The target is a response regulatory domain-containing protein from Acidobacteriota.

Target sequence: MKPLNVVIAQRECKTAETLARDLQNHFKMIAVARDLEEMRRTVPKHRADVAIIDLEAASLIEVDQLRREYPELTIVCTHRLADEGMWQAALSSGAQDCCHPSDVRSIVLAASRTQVMSRTTAA

Starting nanobody, numbered sequentially along the chain: QVQLQESGGGLVQPGGSLRLSCAASGLTVSNYNMGWFRQAPGKEREFVAMIRSIDGSTDYADSVKGRFTISRDNGKNTVYLQMDSLKPEDTAVYYCAASRIYTDGGPSPELYGSWGQGTQVTVSS

Co-folded model of the target and the binder:
Amino acid sequence: MKPLNVVIAQRECKTAETLARDLQNHFKMIAVARDLEEMRRTVPKHRADVAIIDLEAASLIEVDQLRREYPELTIVCTHRLADEGMWQAALSSGAQDCCHPSDVRSIVLAASRTQVMSRTTAA
Amino acid sequence: QVQLQESGGGLVQPGGSLRLSCAASGLTVSNYNMGWFRQAPGKEREFVAMIRSIDGSTDYADSVKGRFTISRDNGKNTVYLQMDSLKPEDTAVYYCAASRIYTDGGPSPELYGSWGQGTQVTVSS
């Protein structure tokens, strides 16, 4: 279990509940937000370290805005069509990765990776 | 590993009071969203009260608001439900539950990963 607080933004309720249940033993605390407005309130309220944002719940412009607002927040995007183009667009907006919402292993790995610039920040 | 053990149930007259306790082992109650649920025969399990890990804020079902109070004692690793002004419709098995998942929307039993075995509360008219 990682000592990270995670917020999930997912429009579809059943998908959000399934993902939250699958993640609960990997992280310290999980909060579920139904849309971006709730996500923005939830990030500071829960001292979120990671945001998992479904791209049917938020646009990549909104991802970029959230990344700039919270530079230490790790963002992992999800999409049911997480193809190469979507993956590249998500990274360009500041996300750490873009995964299928059912791919729990990839989500956990992406959420657990440190947001580091270079080896100089690790010194 | 995780165990939640409820106690304090029993038979009480309408208008009476009971205090339920939920003793936890294998988890620290202050690190979890702790809740009470109840289930009457033939009905779905319903939310009663919760206390949130993050800020200690509480929430109650409308049917018990003003009559029931959830609290926790971190030193005893125990959560309580003080039930006052009891009514026959409060008759149910009461369950303690723990979750690391927070939602702003109504608390779903499906989001609670740890449950006690329940304690019977009977309010006889």

All structures and outcomes here are computed predictions, with no binding measured.

## Step 1: I101L

Binder I101, in the CDR3 loop, rests against target A20 and Q24. Does I101L reduce the binder's affinity?

Result: Yes, predicted affinity decreases, and the starting design remains the parent sequence. The variant cannot be placed reliably on the target. Leucine matches isoleucine in size, so branching close to the backbone may matter here.

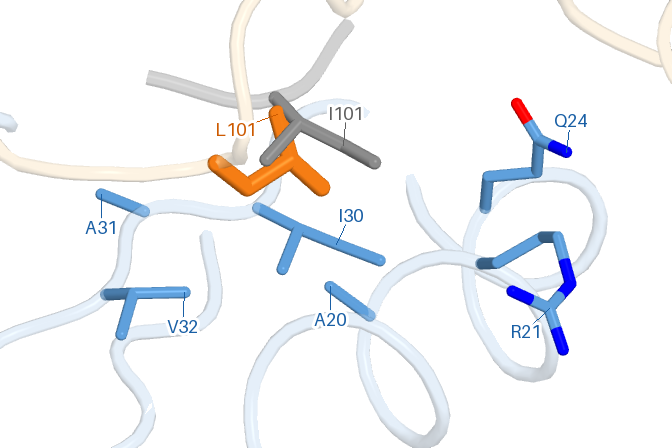
I101L near target A20, Q24 and I30, with the old side chain gray, the new one orange and target residues blue. Here and below, any dashes link polar atoms that lie close in one sampled model; the discussion ignores those that don't recur across predictions.

## Step 2: I101S and D104Y

Binder I101 touches target A20 and Q24, while binder D104 sits near the similarly negative target E38. Where does the I101S, D104Y variant stand relative to the parent sequence?

Result: Behind it in predicted binding, so neither swap is kept. No dependable bound arrangement emerges. Losing the nonpolar side chain at 101 may outweigh any relief of charge repulsion, but the effects cannot be separated.

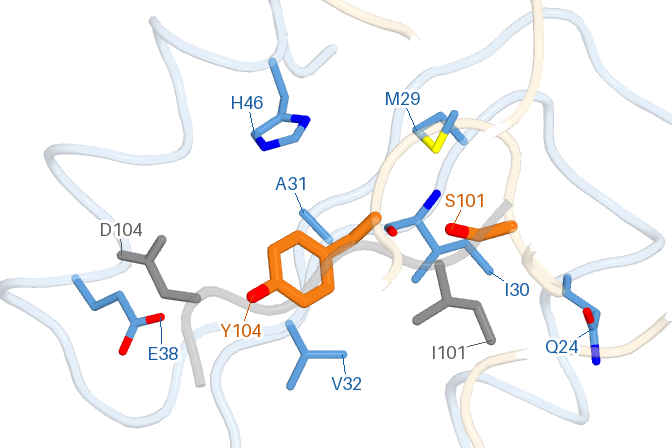
I101S and D104Y, overlaid on the parent's pose near target Q24, V32 and E38.

## Step 3: R100N

Binder R100 touches target M1, hydrogen-bonds to the Q24 backbone and pairs backbone to backbone with target I30. After R100N, how well does this binder bind?

Result: Better, by prediction, and this becomes the parent sequence. N100 keeps the I30 pairing, hydrogen-bonds to the backbones of target Q24, F27 and K28, and nestles against Q24, K28 and M29. The short amide probably fits this stretch of backbone better than a long arginine.

Elsewhere, binder I54 gains contact with target K45, and binder G113 gains a backbone hydrogen bond to Q24. Binder Y102 loses its hydrogen bond to target K45 but meets M29.

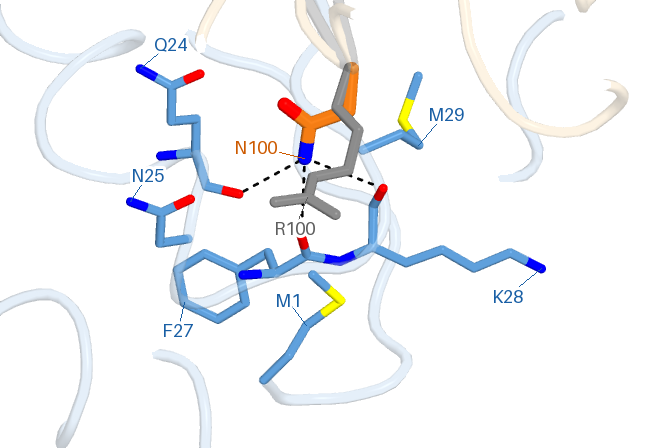
R100N among target M1, Q24, F27, K28 and M29.

## Step 4: Y32R, T103N, Y112G and G113S

Binder Y32, in CDR1, grazes target M1, and binder Y112 grazes Q24. Binder T103 lies against target V32, and G113 has its backbone bond to Q24. Do Y32R, T103N, Y112G and G113S together reduce affinity?

Result: Yes, predicted affinity falls sharply, and the parent sequence stays. The modelled complex is too uncertain to read, and no single swap can be blamed.

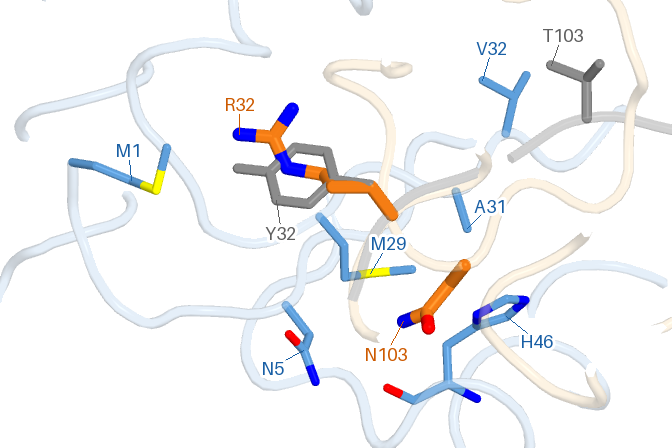
T103N and Y32R, overlaid on the parent's pose near target M1, M29 and V32.

## Step 5: T103I

Binder T103 leans on V32 in a target strand. Where does T103I alone stand relative to the parent sequence?

Result: Far behind in predicted binding, so it is dropped. Isoleucine might seem a natural partner for valine, yet the variant has no reliable placement, leaving no contacts to explain the loss. Simply making this position more hydrophobic appears insufficient.

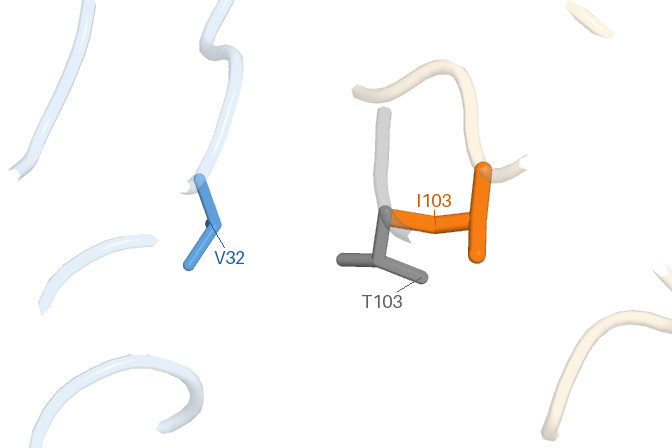
T103I, overlaid on the parent's pose beside target V32.

## Step 6: Y102L and E110D

Binder Y102 lies against target M29, A31 and H46, and its backbone pairs with those of I30 and V32. Binder E110 just brushes target R21. After Y102L and E110D, how well does the binder bind?

Result: Less well, by prediction, and both swaps are discarded. D110 forms a salt bridge with target R21 and a backbone hydrogen bond to Q24. However, L102 loses the A31 contact and the V32 pairing. Losing the aromatic ring may cost more than the salt bridge returns.

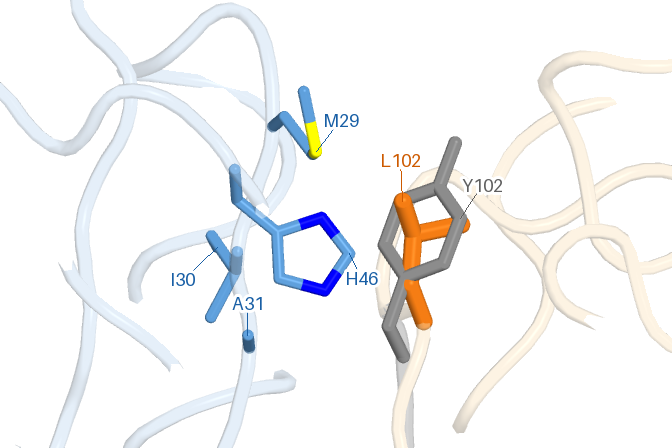
Y102L beside target M29, I30, A31 and H46.

## Step 7: D104R and E110S

Binder D104 is close to the negative target E38, and binder E110 only skims target R21. Do D104R and E110S reduce affinity?

Result: No, predicted affinity seems steady, and the parent sequence is unchanged. R104 makes a salt bridge with E38 but also lies against the positive target R34, so attraction and repulsion may cancel. S110 makes only glancing contact with target R21 and Q24.

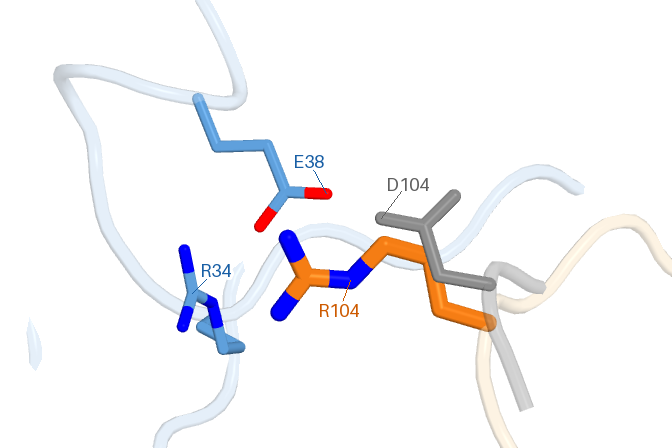
D104R with target R34 and E38.

## Step 8: N100G, Y102R, L111N and G113D

Binder N100 bonds to the target backbone at Q24, F27, K28 and I30, and binder Y102 covers M29, A31 and H46. Binder L111 touches target E17, while binder G113 bonds to Q24. Where does a variant with N100G, Y102R, L111N and G113D stand?

Result: Far behind the parent sequence in predicted binding, and it is set aside. Its position on the target is unresolved. Removing the amide, the ring and a nonpolar contact together plausibly strips away much of the interface.

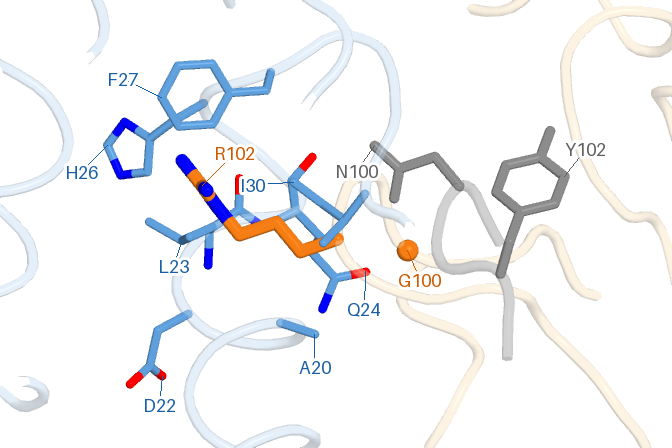
Y102R and N100G, overlaid on the parent's pose near target Q24, F27 and I30.

## Step 9: S30R, N100R, T103F and D104T

Binder S30 has no lasting target contact. Binder N100 holds the target loop at F27 and K28, T103 touches target V32, and D104 is near target E38. After S30R, N100R, T103F and D104T, how well does the binder bind?

Result: Much less well, by prediction, so the parent sequence stays. No trustworthy complex emerges. Undoing step 3 probably contributes, though the other swaps may add to the loss.

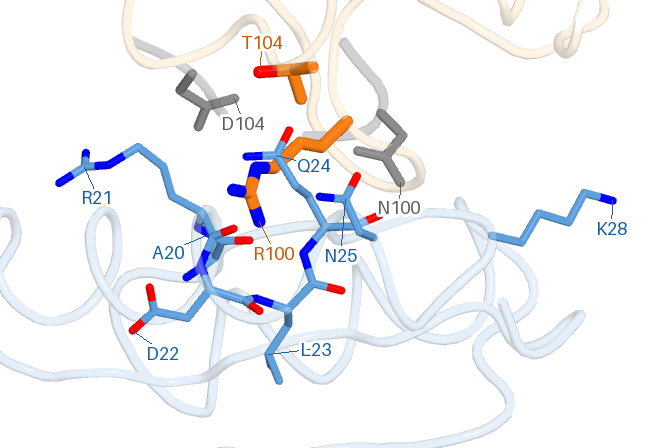
N100R and D104T, overlaid on the parent's pose near target R21, Q24 and K28.

## Step 10: I101V, T103W, S108P and E110S

Binder I101 contacts target A20, R21 and Q24, and binder T103 meets V32. Binder S108 has no regular partner, and E110 brushes target R21. Do I101V, T103W, S108P and E110S reduce affinity?

Result: No, predicted affinity rises greatly, and all four swaps enter the parent sequence. W103 reaches from target V32 to A16 and E17 on a helix. P108 rests against E17, S110 hydrogen-bonds to it, and V101 retains the Q24 contact. Binder L111 gains target A20 and R21, and binder N100 gains a hydrogen bond to Q24 as G113 loses its own.

The broad tryptophan ring may help by bridging strand and helix, and proline may stiffen the binder loop, but no swap can be credited alone.

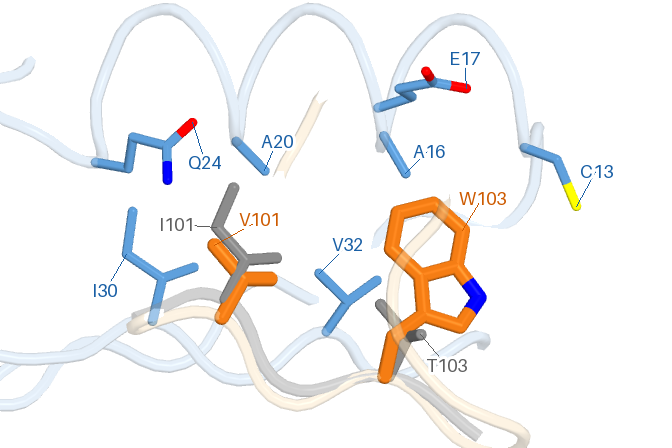
I101V and T103W among target A16, E17, A20, Q24 and V32.

## Step 11: D104R and P107A

In this parent sequence, neither binder D104 nor P107 consistently touches the target. Where does the D104R, P107A variant stand?

Result: Ahead in predicted binding, and it becomes the parent sequence. R104 lies along target R34 despite their like charges, while A107 finds no steady partner. Contacts with target Q24 shift: binder S110 gains a backbone hydrogen bond, L111 loses one, V101 loses contact, and N100 trades a hydrogen bond for packing.

Arginines can stack, which might help. Still, D104R brought no predicted gain in different company in step 7, so loop context or P107A may matter.

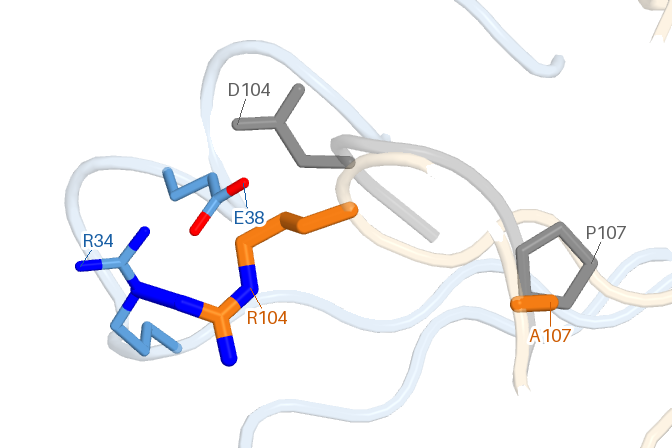
D104R and P107A with target R34 and E38.

## Step 12: D55I and Y102F

Binder D55, in CDR2, lightly touches target K45, and binder Y102 sits against target M29, A31 and H46. After D55I and Y102F, how well does the binder bind?

Result: It is expected to bind less well, and neither swap is kept. F102 preserves the tyrosine's contacts, but I55 has no stable partner and neighbouring binder I54 loses target K45 and H46. A shift in CDR2, the missing hydroxyl or both could be responsible.

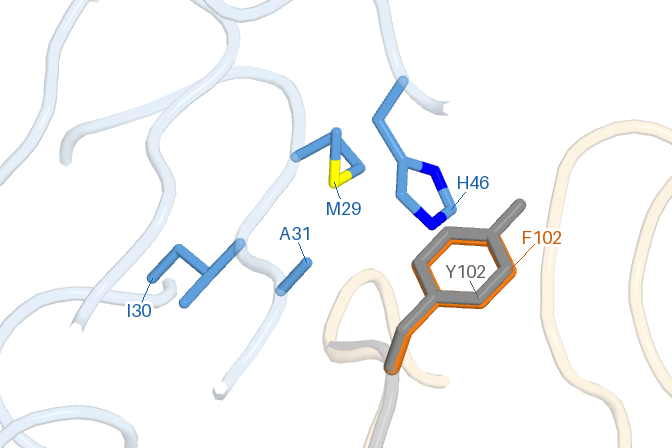
Y102F beside target M29, I30, A31 and H46.

## Step 13: V29I

Binder V29, in CDR1, makes no persistent contact with the target. Does V29I reduce affinity?

Result: No, computed affinity seems steady, and the parent sequence keeps valine. I29 does not engage the target either, which probably explains why the added carbon matters little.

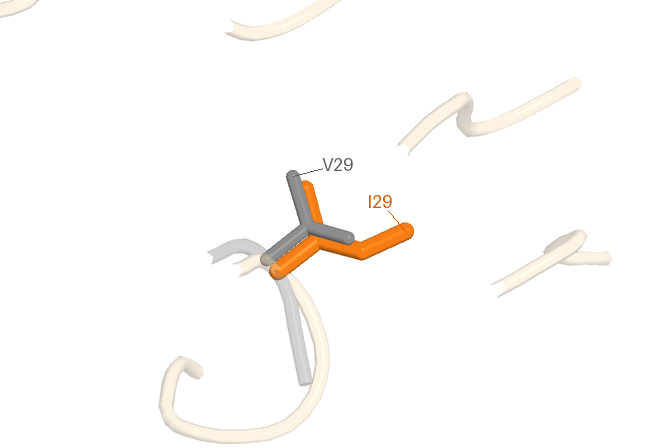
V29I, with no target residue close enough to be drawn.

## Step 14: Y102I

Binder Y102 pairs with the target backbone at I30 and V32 and touches M29, A31 and H46. Where does Y102I stand relative to the parent sequence?

Result: Far behind in predicted binding, so tyrosine stays. I102 keeps the same partners, so the contacts alone do not explain the drop. Every variant replacing this tyrosine fares worse, suggesting that its flat ring, perhaps with the hydroxyl, fits especially well.

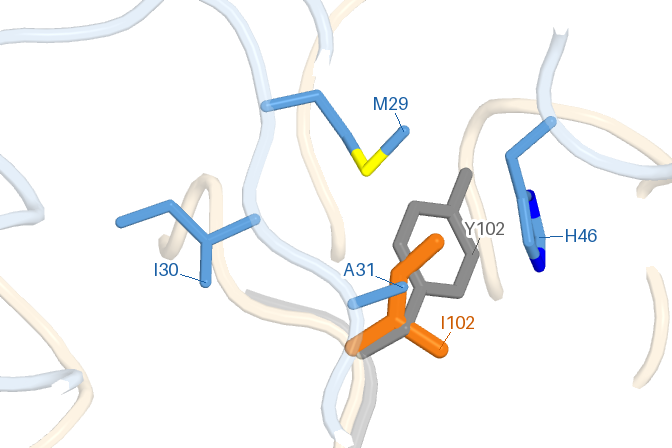
Y102I beside target M29, I30, A31 and H46.

## Step 15: N100R, W103F, R104T and P108S

Binder N100 bonds to the target backbone, and W103 spans target C13, A16, E17 and V32. Binder R104 and P108 touch target R34 and E17, respectively. After N100R, W103F, R104T and P108S, how well does the binder bind?

Result: Far less well, by prediction, and the parent sequence holds. The binding geometry becomes uncertain. As in step 9, arginine at 100 is a suspect, though the smaller ring and the other swaps may share the cost.

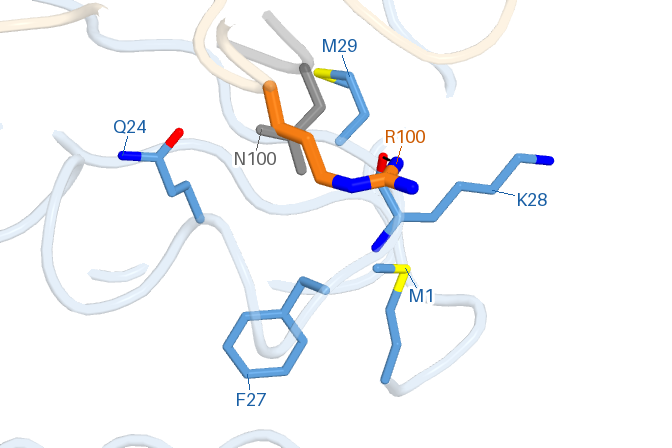
N100R among target M1, Q24, F27, K28 and M29.

## Step 16: I54V

Binder I54, in CDR2, presses against K45 and H46 on a target helix. Does I54V reduce affinity?

Result: Yes, predicted affinity decreases, and isoleucine stays. V54 touches the same residues, but with one carbon fewer it probably fills the space less snugly.

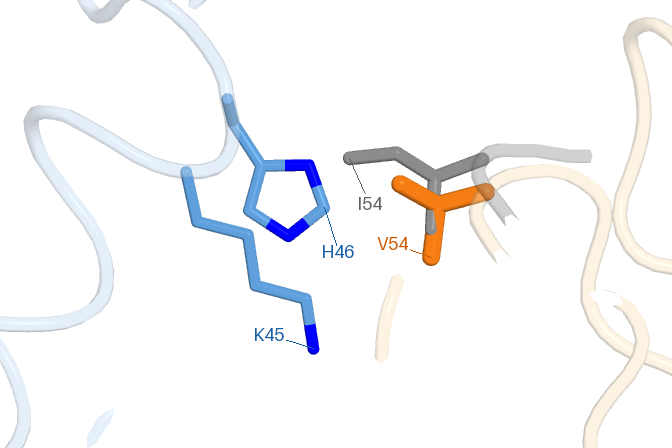
I54V beside target K45 and H46.

## What the target favors

The best design comes from step 11 and carries R100N, I101V, T103W, D104R, P107A, S108P and E110S. It is predicted to bind far better than the start, with a confidently modelled interface.

Final sequence: QVQLQESGGGLVQPGGSLRLSCAASGLTVSNYNMGWFRQAPGKEREFVAMIRSIDGSTDYADSVKGRFTISRDNGKNTVYLQMDSLKPEDTAVYYCAASNVYWRGGAPPSLYGSWGQGTQVTVSS

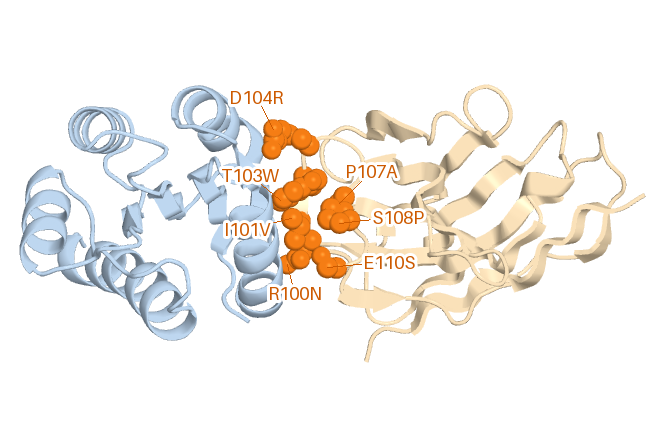
The whole final complex, with the target pale blue, the binder pale orange and side chains that differ from the start as orange spheres.

The predictions favor a CDR3 whose backbone pairs with the target strand at I30 and V32. On the binder, they prefer a short amide, asparagine, at 100 to bond with the target backbone at Q24, F27 and K28, and tyrosine at 102 against target M29, A31 and H46. In CDR2, isoleucine at 54 suits target K45 and H46.

Other binder preferences are supported only as groups. One combines valine at 101, a broad tryptophan at 103 between target strand and helix, and proline at 108 and serine at 110 by target E17, with the retained L111 lying along that helix. The other pairs arginine at 104, against target R34, with alanine at 107.

The predictions argue against arginine at binder position 100, leucine at 101, isoleucine at 102 or 103, and valine at 54. They appear to reward close fit and backbone hydrogen bonds more dependably than added salt bridges or hydrophobicity alone.